The binder covered a surface of helix, strand and loop residues, where aromatic rings and methionines lay among a few charged side chains. The target was a J517_1871 family lipoprotein from the Stutzerimonas stutzeri group, or possibly one domain of it, and the binder was a 64-residue minibinder. All structures and binding effects described here came from computation rather than experiment.

Target sequence: MRALNGFSAVLLAGSLTACGSHDMYSDMRHNDFPNIRAVAPPAAMVGTWTGSMGPYLATLRLEPSGSGLLCSSWNGRDTVARAKYDGQQIRAQDGSRLDVVRIDSDAMEVSAPYYGGADYMLRRDDALGEAAIYCAQQLK

Starting binder: MEKALESLRRKARERLSGKELESFEEWARSVRNKASLFFGIHFFYKSANILSDEDFEELIRELQ

Predicted complex (target, then binder):
């Protein structure tokens, strides 16, 4: 006859608190780009891709390491930013995020994941023939 | 969102001219939803440099 002791072993669950904020602009306020770890993308994503992204023409280069460049051109206002594939999204230094919705040998469909998403089609452009002149020069 | 688009067009007309303004307006007429508008606002803020920090915050509030 022995008394039972018995509360089971304590699980110390760390409380994960965070009521998630629905601040869909946090990427643009909290520039976390230096802390993003680039990871190798699927082989089909490696290369150079050009297409219209609303008002501007974009050219994206992704390297096997997951590092890359995103170049944008609009009426002679051209910019290039660093990009990283993080295992889920293409993240640009300007705070943009792009989901890769579909990819095949000559096309990459991406989505800007704000307000239910806006989809854009990029075409493989390894020779940079479709890129704006500035972007072709920068992404050589 | 019509209010944010109107505000953006007003700011563009104050700051762009010629071919740049024509190109902007062609794009603005093509906007169909908040997602496309937001992506354009972000571009004009971060890349084209025609929106100040204050402009961006105003437009994002209006887009909500």
């Amino acid at each position: 006859m022995r008394a039972l002791n018995g509360f089971s072993a304590v699980l110390l669950a760390g409380s994960l608190t965070a009521c998630g904020s629905h601040d869909m602009y946090s990427d643009m306020r909290h520039n976390d780009f230096p802390n993003i770890r680039a990871v190798a993308p699927p082989a089909a994503m490696v290369g150079t891709w050009t297409g219209s992204m609303g008002p501007y023409l974009a050219t994206l280069r992704l390297e096997p390491s997951g590092s890359g460049l995103l170049c944008s051109s609009w009426n002679g206002r051209d910019t290039v930013a660093r990009a990283k594939y993080d295992g889920q999204q293409i993240r640009a230094q300007d705070g943009s995020r792009l989901d890769v919705v579909r990819i095949d040998s000559d096309a990459m469909e991406v989505s800007a994941p704000y307000y239910g998403g806006a989809d854009y089609m990029l075409r493989r452009d390894d020779a940079l023939g479709e890129a704006a002149i500035y972007c072709a020069q920068q992404l050589k | 969102m019509e209010k944010a688009l109107e505000s953006l067009r007003r700011k563009a007309r104050e700051r762009l001219s010629g071919k740049e303004l024509e190109s902007f307006e062609e794009w603005a007429r093509s906007v169909r939803n908040k997602a496309s508008l937001f992506f354009g606002i972000h571009f004009f803020y971060k890349s084209a440099n025609i929106l100040s920090d204050e402009d961006f915050e105003e437009l994002i509030r209006e887009l909500q």

The binder's third helix supplied much of the interface, with its second and fourth helices contributing alongside.

The first design changed the binder's Lys34 to Trp and Ala48 to His, both in the third helix. Lys34 had rested against target Tyr115, while Ala48 had touched target Trp74 and made a backbone hydrogen bond to Arg77. It ranked far worse, and the binder could not be placed reliably. Either ring may have been too bulky.

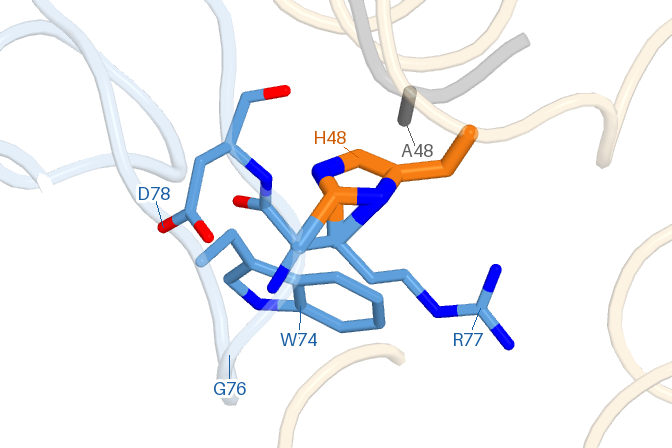
Ala48 to His near target Trp74 and Arg77, with the old side chain gray, the new one orange and target residues blue. Throughout, dashed lines are the polar contacts of just the one model drawn; the text goes by what most predictions agree on, which may be fewer bonds.

In the fourth helix, Glu57 to Asp shortened a side chain that formed a salt bridge with target Arg29. The substitution was predicted to be tolerated, with little change, and was not kept. Asp retained the bridge and hydrogen-bonded to target Tyr25, suggesting that either acid could serve.

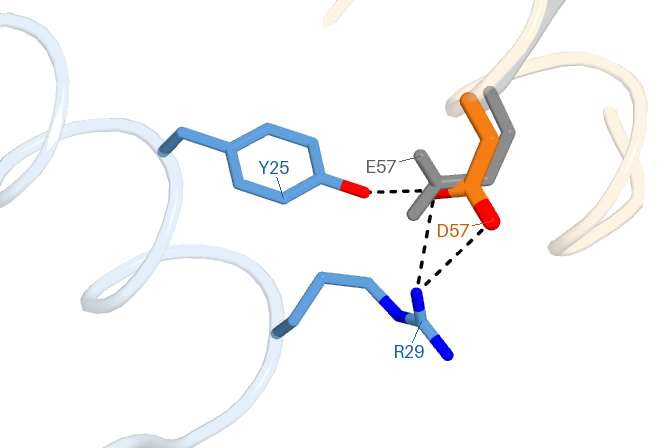
Glu57 to Asp beside target Tyr25 and Arg29.

Next, Ala35 to Lys was combined with Ala48 to Glu. Ala35 had nestled against target Tyr115, Gly117 and Ala118, and Ala48 against Trp74. Computed binding went down, and the binder's position became uncertain. Long, charged side chains may have fitted poorly where methyl groups had been, though either could have been responsible.

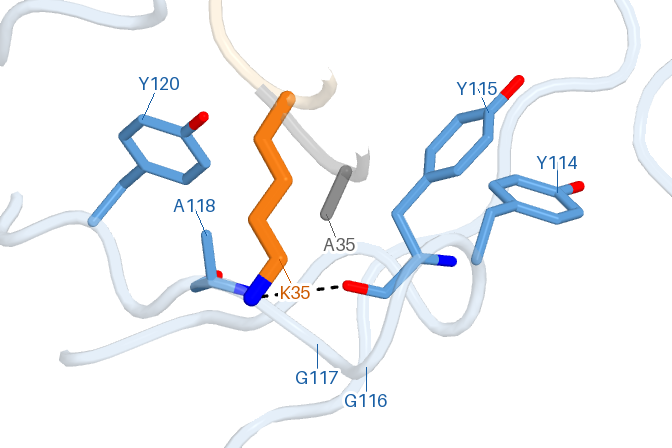
Ala35 to Lys near target Tyr115, Gly117 and Ala118.

Phe24 to Trp enlarged a second-helix residue that only grazed target Trp74. This design ranked worse and had no dependable bound arrangement. So light a contact explained little, but the larger ring may have disturbed the binder's own packing.

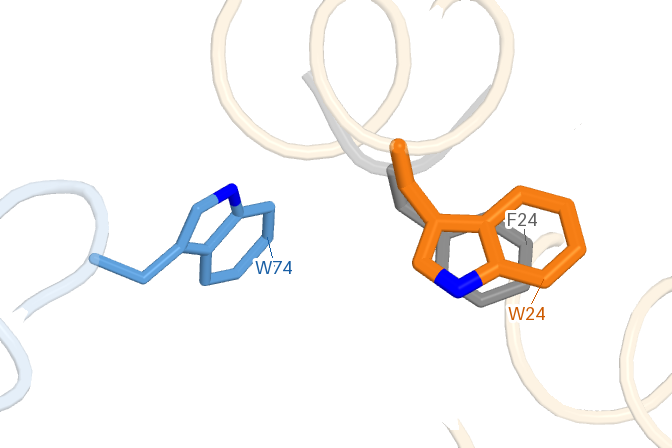
Phe24 to Trp near target Trp74.

Ala35 to Gly removed the methyl group facing target Tyr115, Gly117 and Ala118. The binder was predicted to bind more tightly, and this became the best design so far. Gly35 only brushed that patch, while binder Phe39 gained contact with target Tyr114. Losing the methyl perhaps let the helix settle more comfortably against the target's loop.

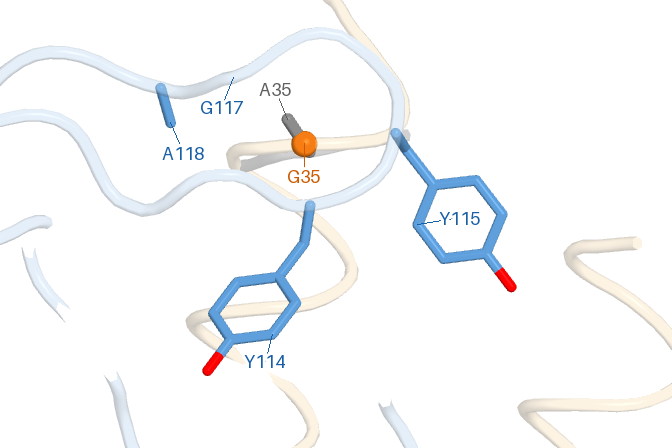
Ala35 to Gly beside target Tyr114, Tyr115, Gly117 and Ala118.

With Gly35 carried forward, Trp27 to Ile was paired with Ile50 to Tyr. Trp27, in the second helix, had lain over target Gly54 and Pro55, whereas the loop residue Ile50 hardly reached target Arg77. The design ranked far worse, with no clear placement. Aromatic rings stack well on proline, so losing Trp27 was a plausible cause, although Tyr50 could have contributed.

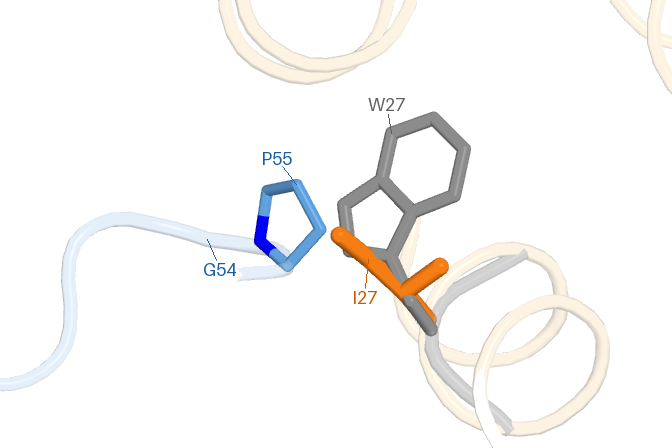
Trp27 to Ile, overlaid on the earlier pose, near target Gly54 and Pro55.

Another design joined Phe24 to Lys with Phe38 to Ala. Phe24 skimmed target Trp74, and Phe38, in the third helix, sat among target Tyr25, Met28, Tyr114 and Tyr115. Computed binding fell sharply, and no credible complex emerged. Alanine could hardly fill that hydrophobic space, and lysine may also have unsettled the binder's fold.

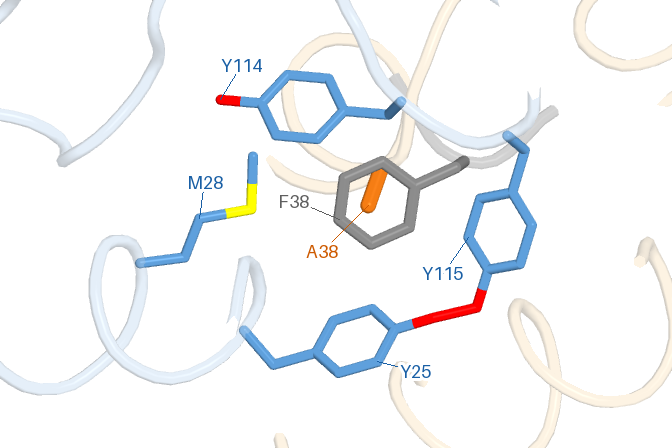
Phe38 to Ala, overlaid on the earlier pose, among target Tyr25, Met28, Tyr114 and Tyr115.

Glu20 to Tyr came with Phe43 to Asn. In the second helix, Glu20 had touched target Asn75 and formed a salt bridge with Arg77; in the third, Phe43 had pressed against target Pro55, Tyr56 and Trp74. The pair was predicted to be very damaging, leaving the binding geometry unresolved. Giving up both a charge pair and aromatic packing offered two possible explanations.

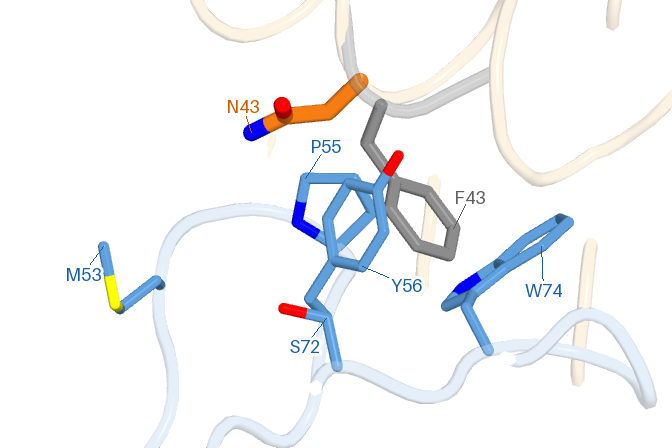
Phe43 to Asn near target Pro55, Tyr56 and Trp74.

Phe24 to Val and Ala48 to Glu then altered two neighbours of target Trp74, the first touching it lightly and the second closely. This design ranked far worse than the best design so far and could not be positioned with confidence. Lost bulk at 24 or added size and charge at 48 could have accounted for it.

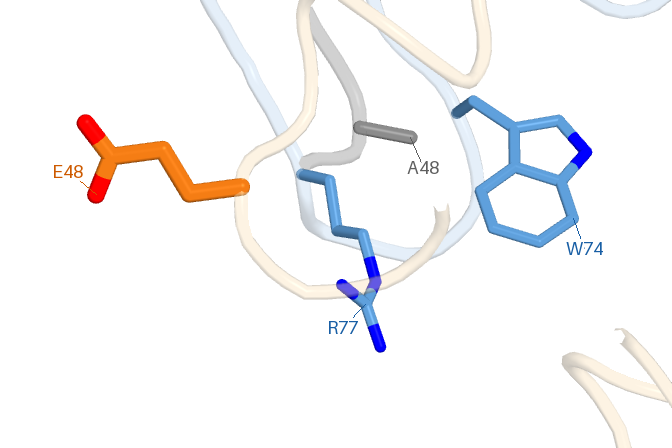
Ala48 to Glu, overlaid on the earlier pose, near target Trp74 and Arg77.

His42 to Val replaced a third-helix residue that contacted target Met28 and Asp94 and hydrogen-bonded to the Asp94 backbone. The modelled interface deteriorated greatly. Val42 made no lasting contact, and the binder shifted, gaining some contacts but losing those of its Ser23 with target Trp74 and its Lys34 with Tyr115. Valine probably lacked the reach and polarity this spot needed.

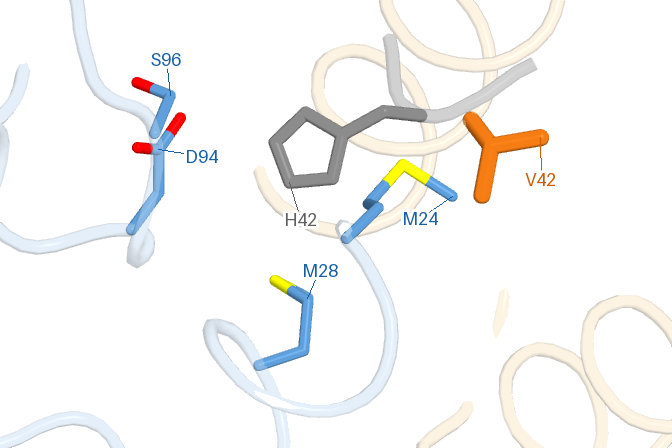
His42 to Val near target Met28, Asp94 and Ser96.

Asn33 to Lys, at a loop position just reaching target Gly117, accompanied Ala48 to Pro, beside target Trp74 and Arg77. The binder was predicted to bind much more weakly, and its placement was unreliable. Proline lacks an amide hydrogen and may have distorted the helix, though the pairing left this unproven.

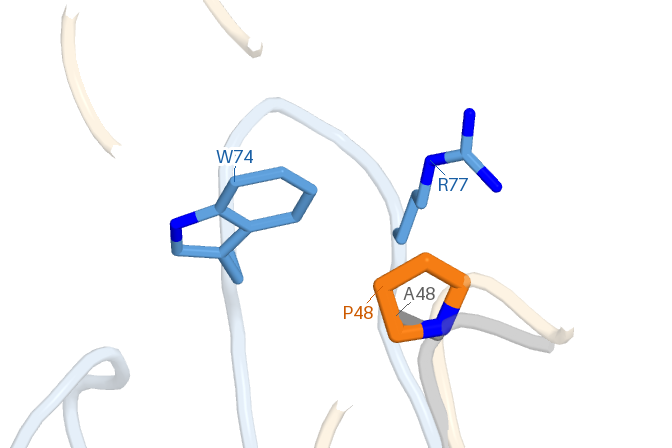
Ala48 to Pro, overlaid on the earlier pose, near target Trp74 and Arg77.

Ala48 to Ser, on its own, added a hydroxyl to the methyl that met target Trp74. The design ranked far worse. The backbone hydrogen bond to target Arg77 survived, but the Trp74 contact disappeared. The site may have disfavored extra size or polarity, although this small contact change did not fully explain so large a drop.

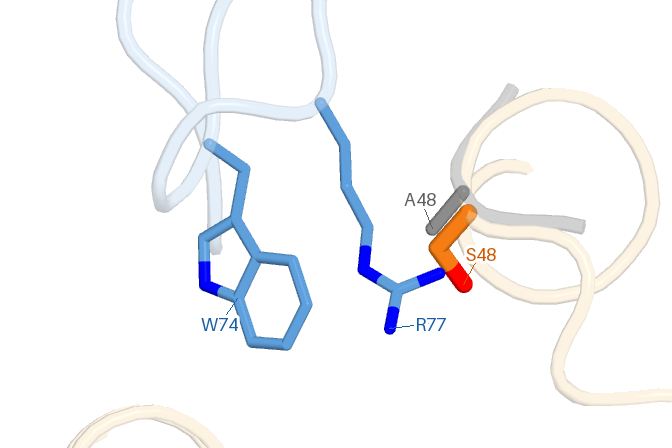
Ala48 to Ser beside target Trp74 and Arg77.

Phe39 to His and Ser47 to Lys both changed the third helix. Phe39 had occupied a pocket lined by target Met53, Tyr56, Leu98, Ala112, Tyr114 and Tyr120, while Ser47 scarcely touched target Ser72 and Thr79. Computed binding went up greatly, making this the best design so far, and both substitutions were carried forward.

His39 kept much of the packing and hydrogen-bonded to target Tyr56 and the Met53 backbone. Lys47 lay against Tyr56 and formed a salt bridge with target Asp94. Elsewhere, binder Gly35 gained a hydrogen bond between its backbone and that of target Tyr115, His42 exchanged packing against Asp94 for Ser96, and Ala48 lost its Trp74 contact. The new polar partnerships probably helped, but neither substitution could be credited alone.

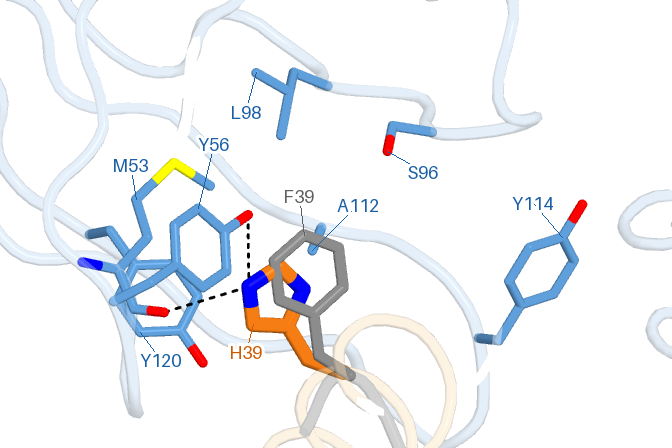
Phe39 to His among target Met53, Tyr56, Ala112 and Tyr120.

His39 to Tyr put a larger ring in place of the one bonded to target Met53 and Tyr56. It was predicted to be highly damaging. Tyr39 still met target Met53, Ala112 and Tyr120, but both hydrogen bonds vanished, as did the backbone bond between binder Gly35 and target Tyr115. The pocket apparently suited the compact imidazole and the placement of its nitrogens.

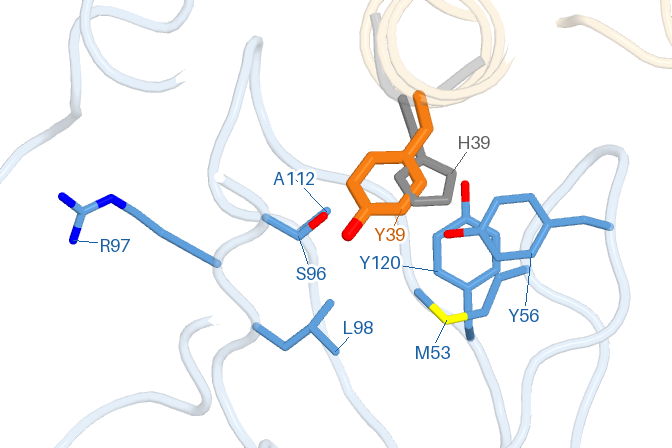
His39 to Tyr among target Met53, Tyr56, Ala112 and Tyr120.

His42 to Ile changed the residue now lying against target Met28 and Ser96. The design ranked worse. Isoleucine retained Met28 but lost Ser96. Like valine, it was branched and nonpolar, and it probably matched this partly polar site less well than histidine.

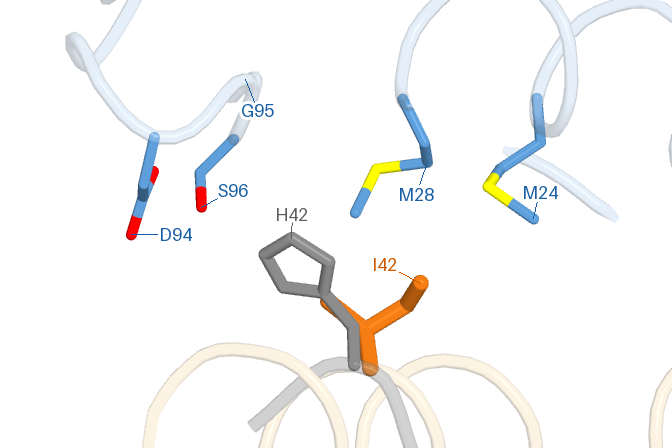
His42 to Ile near target Met28, Asp94 and Ser96.

Ser7 to Thr, in the first helix and without steady target contact, was combined with Asn33 to Lys, at the fringe of target Gly117. Computed binding stayed about level, and neither was kept. Thr7 remained out of contact, while Lys33 hydrogen-bonded to the Gly117 backbone, perhaps too exposed to add much. This tolerance pointed toward Pro48 as the problem in the earlier pairing.

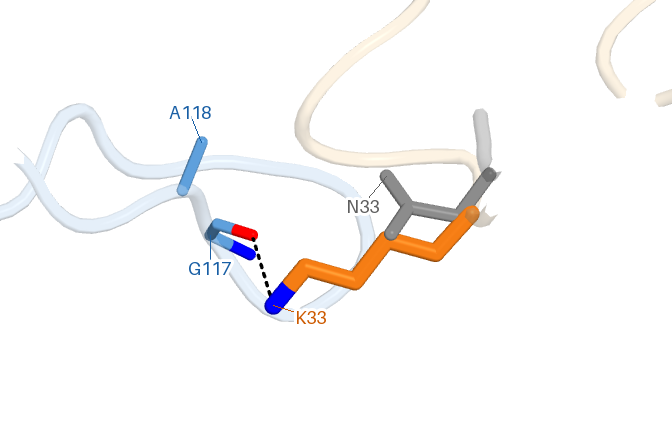
Asn33 to Lys near target Gly117 and Ala118.

Lys46 to Ser, in the third helix, came with Ile50 to Val. Lys46 had only brushed target Met28 and Asp94, and Ile50 target Arg77. The design ranked about the same and was set aside. Ser46 and Val50 stayed in faint contact with Asp94 and Arg77, respectively, and packing around target Tyr25 and Tyr56 changed somewhat. Both positions seemed peripheral.

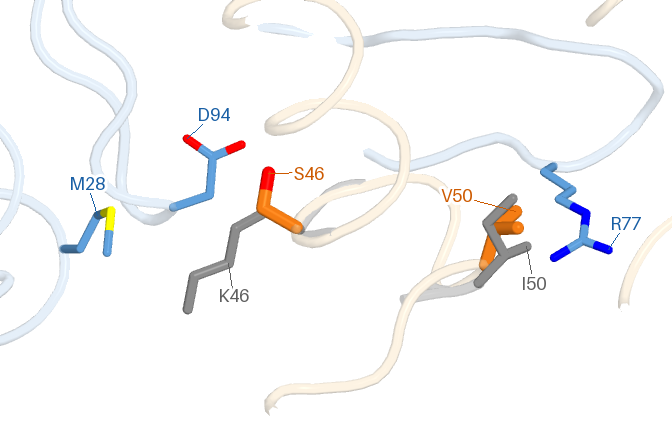
Lys46 to Ser and Ile50 to Val near target Met28, Arg77 and Asp94.

The best design overall carried Ala35 to Gly, Phe39 to His and Ser47 to Lys. It ranked far better than the start, and its interface was predicted with confidence.

Final binder: MEKALESLRRKARERLSGKELESFEEWARSVRNKGSLFHGIHFFYKKANILSDEDFEELIRELQ

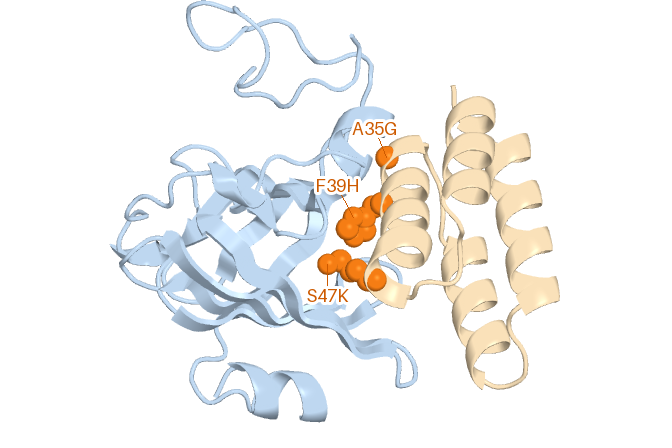
The final complex, with the target pale blue, the binder pale orange and side chains that differ from the start as orange spheres.

For this target, the predictions favored a third helix with glycine at 35 against the target's Tyr115 loop, histidine at 39 bonding to Met53 and Tyr56, histidine at 42 against Met28 and Ser96, and alanine at 48 beside Arg77. Lysine at 47, paired with target Asp94, accompanied the largest gain. The favored design also kept aromatic rings at 27, 38, 43 and 44 over the target's hydrophobic patches, and acids at 20 and 57 facing Arg77 and Arg29, although most of these were never changed alone. The predictions argued against tryptophan at 24, tyrosine at 39, valine or isoleucine at 42, and even as small an enlargement as serine at 48.